Minibinder variants against a bacterial multi-ubiquitin domain-containing protein

The starting design was a helical minibinder of 94 residues, set against the strands and loops of a bacterial multi-ubiquitin domain-containing protein. All structures and binding outcomes described here were computed by a predictive model, and none was measured.

Target sequence: MNPDKKLVTIIVEATPHEWPKGEISYDEVVALEVPGHSPESQTTYSVMYERGQGNKPAGSLFPDASVKVKEGMVFHVSETGQS

Starting binder sequence: SEERRKERLERLKERIKALAESGKPFEEMEDQLKKDGPELIEKFKNATDPEKVFYYLAQFVPIPEAREKVKELVELPAEEAKKEMLKVIEKELQ

The predicted pose of the binder on its target:
Amino acid sequence: MNPDKKLVTIIVEATPHEWPKGEISYDEVVALEVPGHSPESQTTYSVMYERGQGNKPAGSLFPDASVKVKEGMVFHVSETGQS
Amino acid sequence: SEERRKERLERLKERIKALAESGKPFEEMEDQLKKDGPELIEKFKNATDPEKVFYYLAQFVPIPEAREKVKELVELPAEEAKKEMLKVIEKELQ
Repeated sequence: MNPDKKLVTIIVEATPHEWPKGEISYDEVVALEVPGHSPESQTTYSVMYERGQGNKPAGSLFPDASVKVKEGMVFHVSETGQS
Repeated sequence: SEERRKERLERLKERIKALAESGKPFEEMEDQLKKDGPELIEKFKNATDPEKVFYYLAQFVPIPEAREKVKELVELPAEEAKKEMLKVIEKELQ
């Protein structure tokens, strides 16, 4: 393991995951909730977060974007176009 | 569909119970929750959708008193669960 990088716990759909301090991308968040997801996947998801860093602690994480993680940061992942 | 919403809700309840039983060290998350407390309480008070209510219940699991209560609260209707959890978190976070 890399002892220089601290892990934080993020919560994705009420499930804890350890993630290195830094950023997490849209596709990485979706893959934590949806095994087998990749950028080439046809299904599109809505990703929202709360308890994030800085001046924008909550919002939407769009495809091709990333956000900085923080201990206890929460992500909500849902399929778009399906109720 | 309502069927899919019910399935998501039941899955969420099971995950909340598993989180509460996980044995994870929640100390750092609890410290962060205490800093965010007033904002989180306000957001929770305004949550009316059952799925949203239970997402907030999950966010409070790092607080020991909330973690102990949440297993019984997820079995209640969202409105009742919200009322009972507010009693706990207003004491612990304000």

On binder helix 1, Arg15 lay against target Glu13 and Ala14, hydrogen bonded to the Glu13 backbone and formed a salt bridge with target Glu33. Binder Leu19 and the loop residue Lys24 both met target Pro16. On helix 2, Met29 nestled against target Thr9, Glu71 and Gly72, Glu28 sat near the like charge of target Glu71, and Leu33 touched target Arg51. On helix 3, Tyr55 rested on target Glu13 and His76, while Tyr56 and Gln59 hydrogen bonded to target Glu50. Each round mutated the best binder so far, the incumbent, and was judged against it.

Round 1 tried Leu19Val, and predicted binding was essentially unchanged. Both side chains reached target Pro16 from helix 1, suggesting that a smaller aliphatic group could serve there. Binder Leu33 lost its contact with target Arg51, and binder Gln59 its hydrogen bond to target Glu50, at no evident cost. The starting design remained the incumbent.

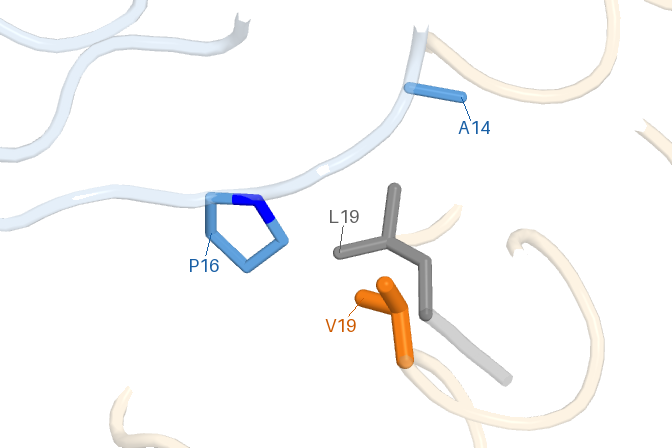
Leu19Val near target Ala14 and Pro16, with the old side chain in gray, the new one in orange and target residues in blue. Only one of the repeated predictions is pictured each time, with dashes for its possible hydrogen bonds; only those that persist from model to model count as bonds in the text.

In round 2, Met29Lys was computed to be strongly unfavorable. Methionine had fitted against target Thr9, Glu71 and Gly72, whereas the lysine variant could not be placed reliably. Burying a charge in that niche probably cost more than the nearby target glutamate could repay.

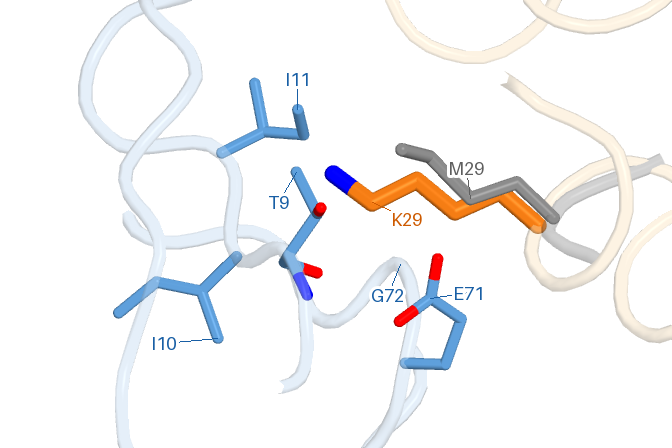
Met29Lys laid onto the earlier design's pose, with target Thr9, Glu71 and Gly72.

Round 3 introduced Arg15Tyr, which was predicted to destabilize the complex severely. No dependable binding arrangement emerged. Tyrosine lacks the positive charge that had paired with target Glu33, and its rigid ring seemed unlikely to reproduce arginine's hydrogen bond to the target Glu13 backbone.

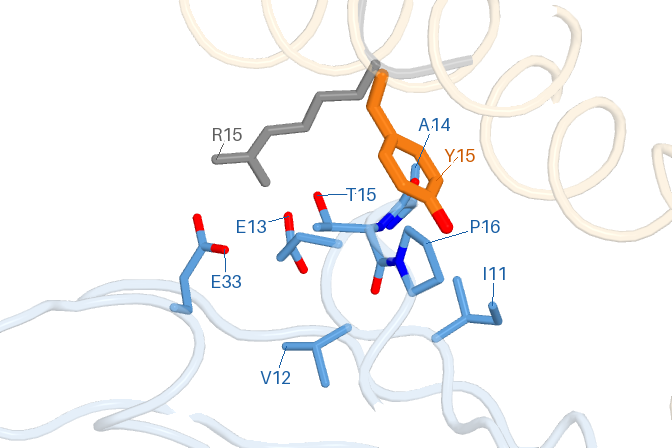
Arg15Tyr superimposed on the earlier pose, beside target Glu13, Ala14 and Glu33.

With Asp31Lys in round 4, the modelled interaction got stronger, and the variant became the incumbent. Neither residue at this helix 2 position made a lasting target contact, and binder Gln59 lost its hydrogen bond to target Glu50, so the contacts did not explain the gain. A less negative binder may simply suit this glutamate-rich target surface.

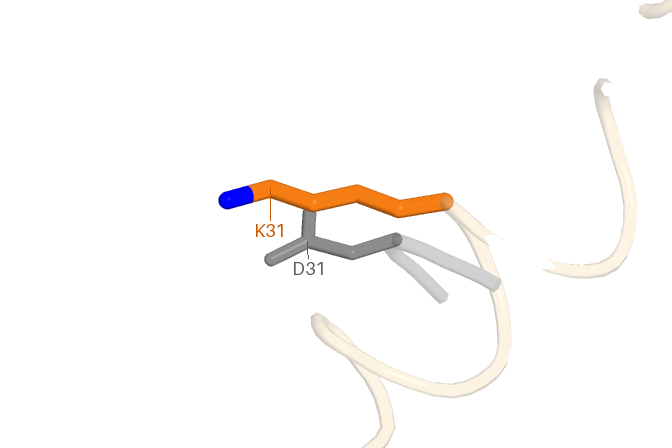
Asp31Lys on the binder, with no target residue near enough to be drawn.

Round 5 tested Asp36Tyr, also on helix 2, and it was predicted to diminish binding greatly. The aspartate had only grazed target Arg51 and Lys70, yet without it the model found no convincing placement. Attraction to those basic residues may have mattered more than the light contact implied, and the ring may also have been too bulky.

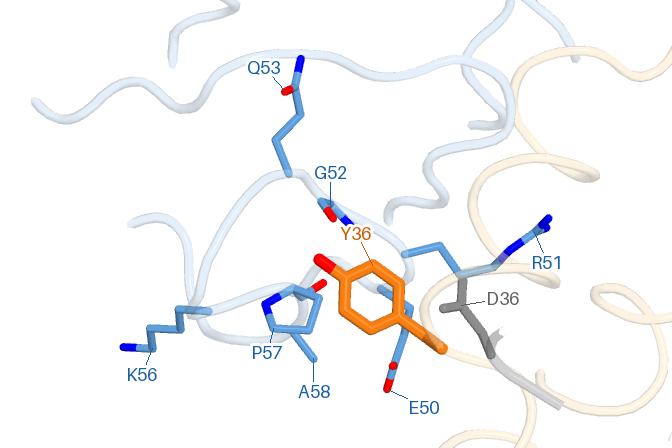
Asp36Tyr overlaid on the earlier pose, near target Glu50, Arg51 and Lys56.

Arg15Leu, in round 6, made the modelled interaction far weaker. The incumbent's arginine held both the Glu13 backbone and the Glu33 side chain of the target, while the variant's position was uncertain. Leucine could mimic the nonpolar stem of arginine but neither polar interaction, which likely accounted for the loss.

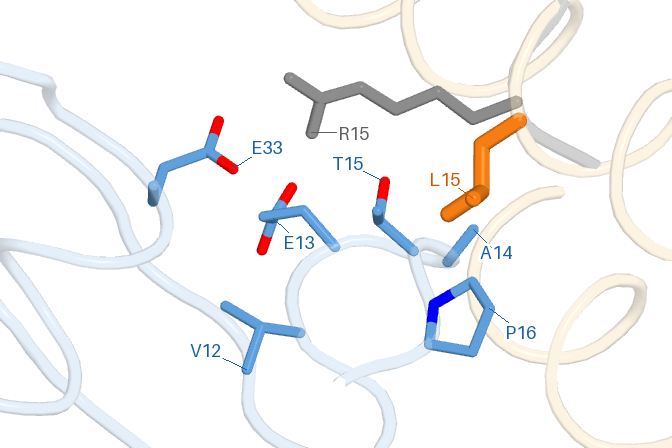
Arg15Leu laid onto the earlier pose, with target Glu13, Ala14 and Glu33.

Round 7 placed Gln59His on helix 3 and was computed to be highly unfavorable. Glutamine had lain against target Glu50 and Val74; with histidine, no trustworthy complex was obtained. A stiff ring perhaps could not fit this strand surface as the flexible amide side chain had.

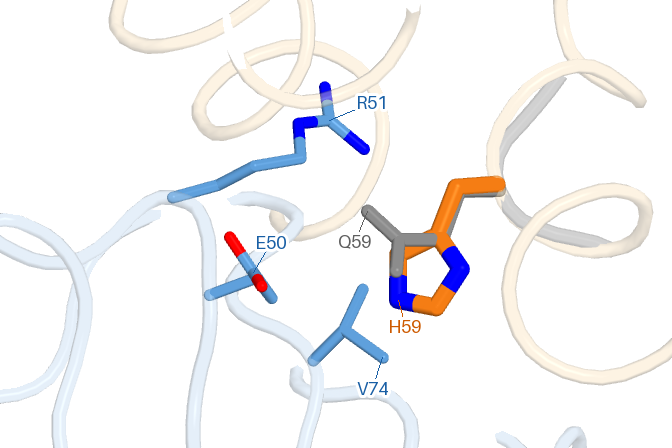
Gln59His superimposed on the earlier pose, facing target Glu50, Arg51 and Val74.

In round 8, Arg11Pro was predicted to destabilize the complex sharply. The arginine had made only glancing contact with target Glu33, but the variant had no well-defined binding mode. Proline cannot donate a backbone hydrogen bond, so a plausible cause was distortion of helix 1 one turn from binder Arg15.

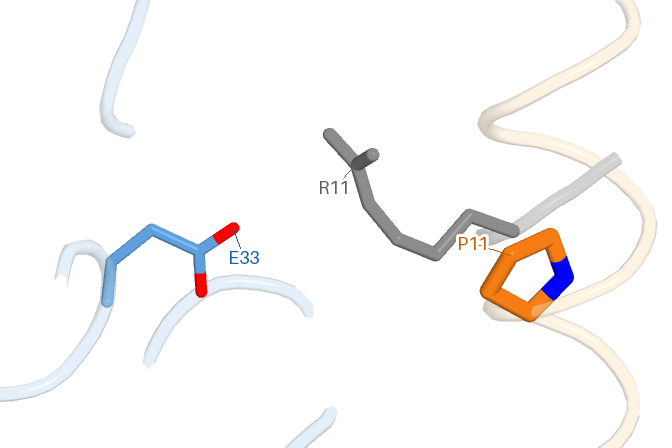
Arg11Pro shown with target Glu33.

Round 9 tried Met29Gln, and the modelled interaction became much weaker. The fit against target Thr9, Glu71 and Gly72 gave way to an unreliable placement. Glutamine is neutral and close to methionine in length, so this result and the lysine one together pointed to polarity as a problem, beyond charge alone.

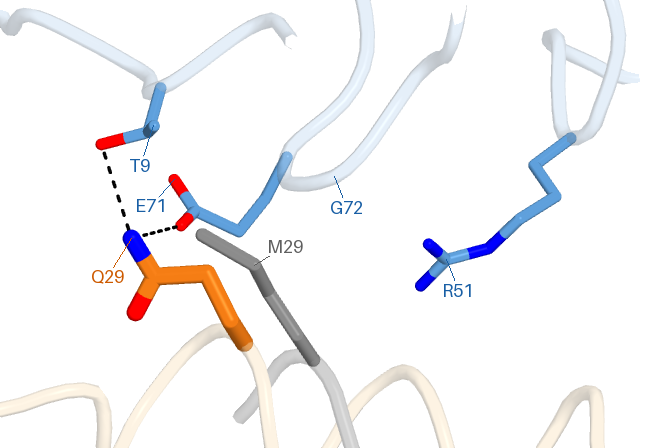
Met29Gln among target Thr9, Arg51, Glu71 and Gly72.

Asp36Ser followed in round 10 and was computed to be very unfavorable. The model could not settle the binder on the target. Since a small residue fared as poorly as tyrosine had, the missing negative charge near target Arg51 and Lys70 was a better shared explanation than crowding.

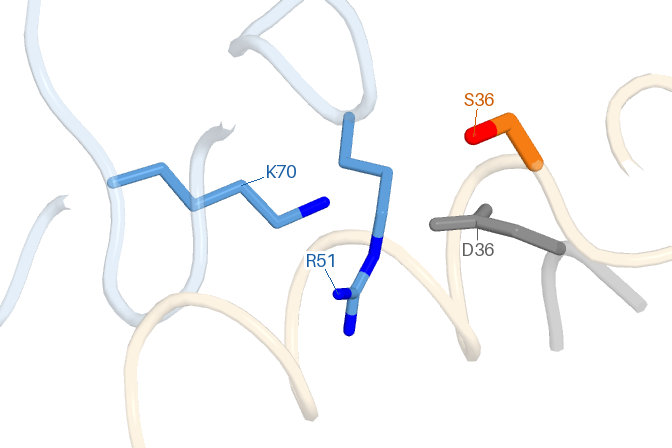
Asp36Ser overlaid on the earlier pose, with target Arg51 and Lys70.

Round 11 tested Gln32Trp on helix 2, which left predicted binding about level. Glutamine had skimmed target Arg51, Lys70 and Glu71, and tryptophan leaned more fully on Arg51. Binder Leu12, Arg15 and Pro25 gained contacts with target Glu13, Thr15 and Thr9, respectively. However, binder Arg15 no longer lay against target Glu13, Met29 left target Thr9, and Lys24 lost a salt bridge to target Glu18. These shifts apparently cancelled, and the mutation was not kept.

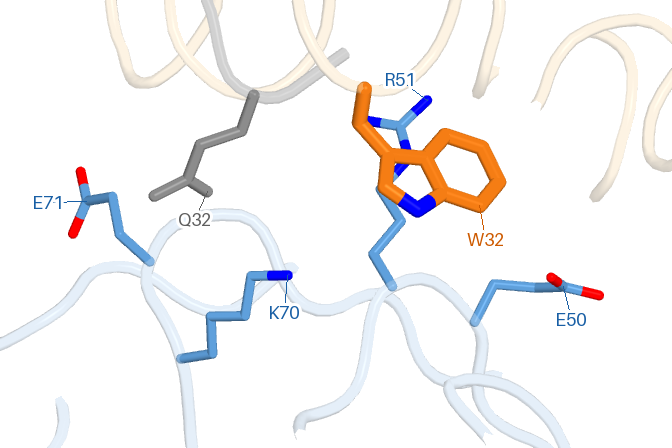
Gln32Trp beside target Glu50, Arg51, Lys70 and Glu71.

In round 12, Arg15Ile was predicted to diminish binding drastically. No credible bound arrangement replaced the one in which arginine had tied the target Glu13 backbone to target Glu33. Tyrosine, leucine and isoleucine had now fared alike, suggesting that hydrophobic bulk was no substitute for the guanidinium group.

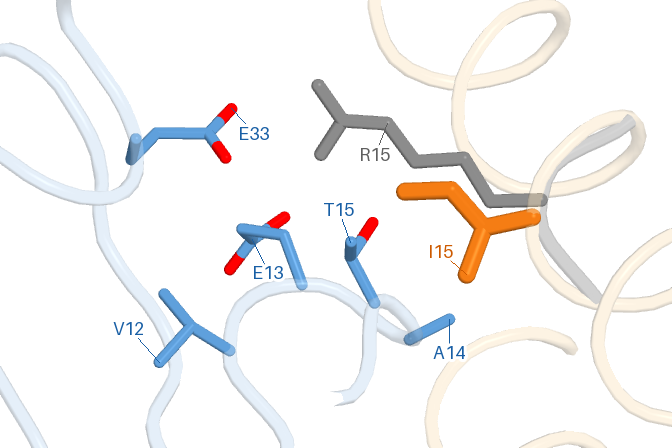
Arg15Ile laid onto the earlier pose, near target Glu13, Ala14 and Glu33.

Round 13 made Ile16Val on helix 1 and was computed to be roughly neutral. Either residue only brushed target Ala14, consistent with a peripheral position. Binder Tyr55 exchanged contact with target Val74 for a hydrogen bond to target Glu13, while binder Lys43 and Tyr56 lost their polar links to target Glu50. The incumbent stayed.

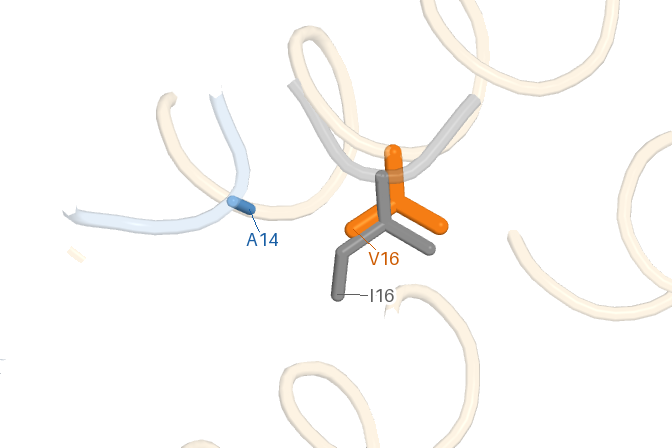
Ile16Val next to target Ala14.

Tyr55His, in round 14, was predicted to boost binding and was carried forward alongside Asp31Lys. From helix 3, tyrosine had covered target Glu50, Val74 and His76; histidine sat against target Glu13 and His76. Target Glu50 regained its hydrogen bond from binder Gln59 but lost its links to binder Lys43 and Tyr56. The smaller ring may have let the helix seat more comfortably on the target strands.

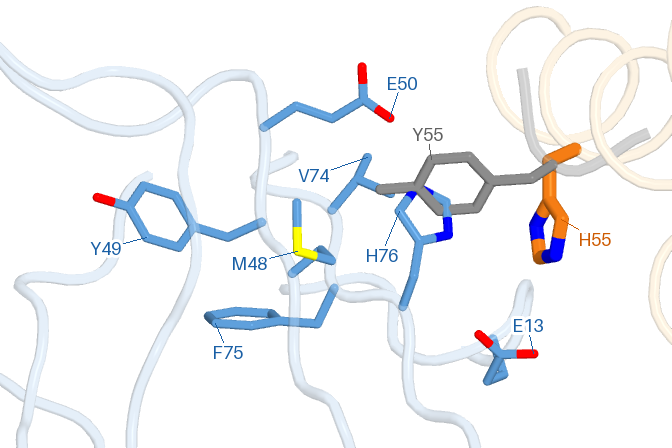
Tyr55His with target Glu13, Glu50, Val74 and His76.

Round 15 introduced Arg8Ala, and the modelled interaction got weaker. Arginine had reached from helix 1 to hydrogen bond with the backbone of target Ser83, whereas alanine made no persistent contact. A new hydrogen bond between binder His55 and target His76 apparently did not compensate, and Arg8 was retained.

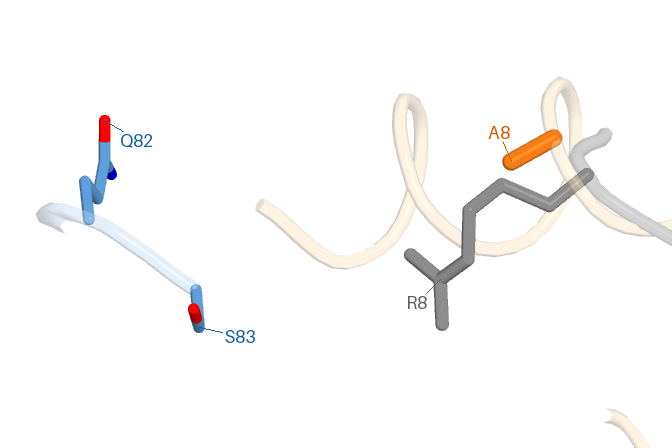
Arg8Ala near target Gln82 and Ser83.

In round 16, Glu28Ala had no appreciable effect on predicted binding and was not adopted. Alanine still touched target Glu71, so removing the like charge brought no net benefit. Binder Gln32 and Leu40 picked up contacts with target Lys70 and Arg51, respectively, possibly offset by binder Met29 slipping off target Gly72.

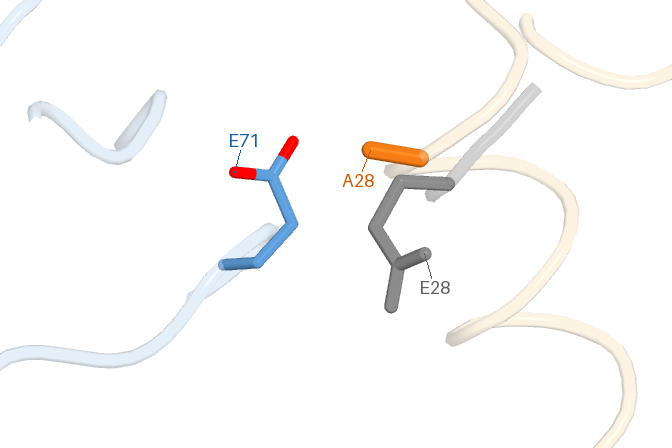
Glu28Ala beside target Glu71.

Round 17 tried Lys24Val, which was predicted to stabilize the complex and joined the incumbent. Both residues rested on target Pro16 from the loop between helices 1 and 2, so the contacts alone gave no reason. A compact nonpolar side chain might match the proline ring better than a long, mobile, charged one.

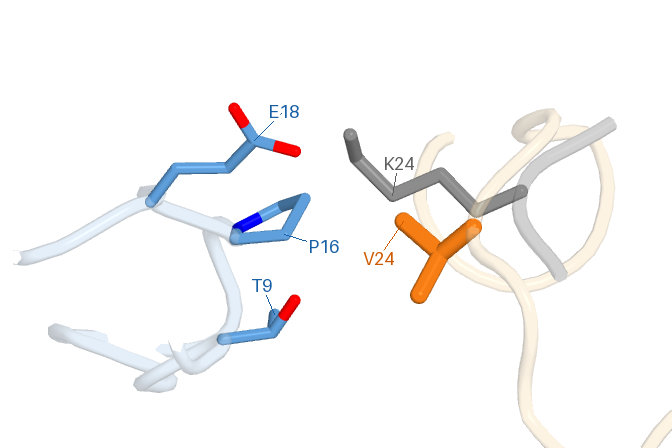
Lys24Val with target Thr9, Pro16 and Glu18.

With Met29Thr in round 18, the modelled interaction got far weaker. Threonine formed a hydrogen bond to target Glu71 but gave up methionine's close fit against target Thr9, Glu71 and Gly72. As with lysine and glutamine, a polar group seemed unable to replace a long nonpolar side chain in this niche.

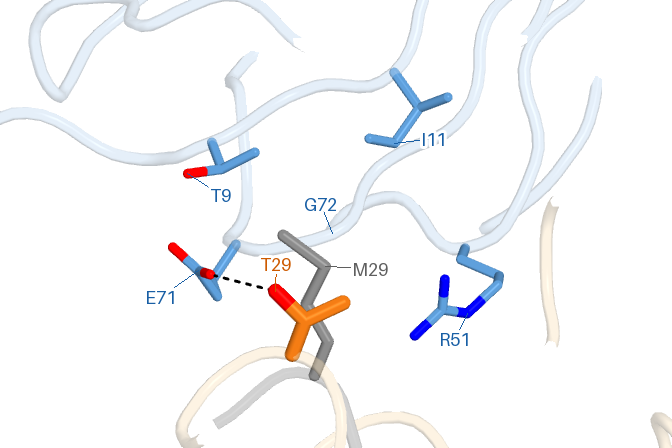
Met29Thr among target Thr9, Ile11, Glu71 and Gly72.

Round 19 tested Glu28Ile, and it was computed to be strongly unfavorable. Isoleucine touched target Glu71 as glutamate had, but binder Met29 lost its own contact with that residue, while binder Tyr56 regained a hydrogen bond to target Glu50. Because alanine had been tolerated in the previous incumbent, the lost charge was an unlikely cause. The branched side chain more probably disturbed the neighboring methionine.

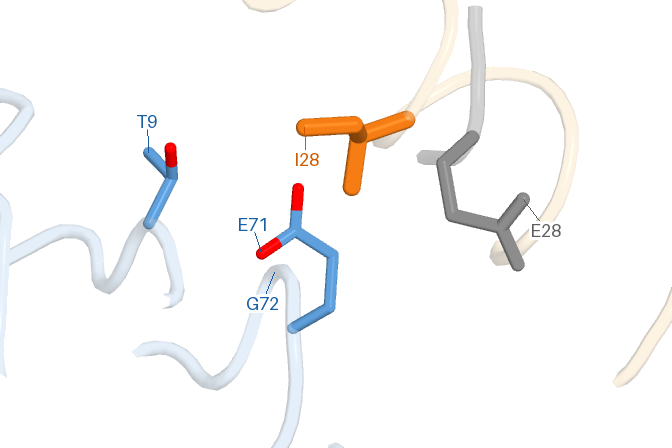
Glu28Ile near target Thr9, Glu71 and Gly72.

The best design overall was Lys24Val+Asp31Lys+Tyr55His. It was predicted to bind far better than the start, and its interface was modelled with confidence.

Final binder sequence: SEERRKERLERLKERIKALAESGVPFEEMEKQLKKDGPELIEKFKNATDPEKVFHYLAQFVPIPEAREKVKELVELPAEEAKKEMLKVIEKELQ

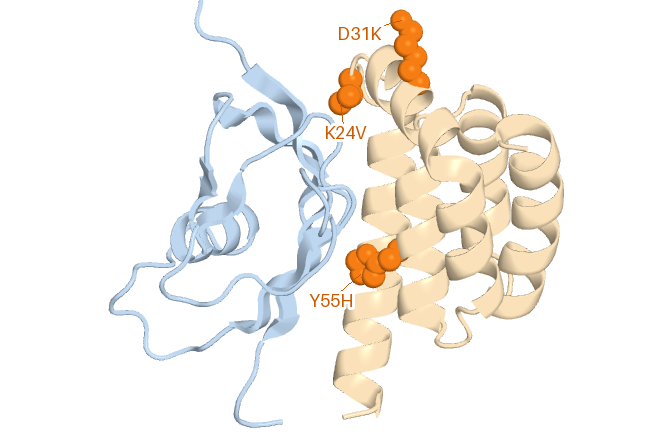
The whole final complex, with the target in pale blue, the binder in pale orange and the side chains of Lys24Val+Asp31Lys+Tyr55His as orange spheres.

Taken together, the predictions favored a binder with anchors on three helices. Position 15 called for arginine, bridging target Glu33 and the target Glu13 backbone. Position 29 called for the long, flexible, nonpolar methionine against target Thr9, Glu71 and Gly72. Position 36 did best with aspartate, which formed a salt bridge with target Arg51 in the final model, and position 59 with glutamine against target Glu50 and Val74. Around these, the predictions preferred histidine at 55 beside target His76, valine at 24 on target Pro16, arginine at 8, and lysine over aspartate at 31, away from direct contact.

Binder positions 16, 19 and 32 tolerated the substitutions tried, as did 28 with alanine. For predicted binding, the changes to avoid were polar residues at 29, hydrophobic or aromatic replacements at 15, loss of the acid at 36, histidine at 59, branched bulk at 28, and proline within helix 1.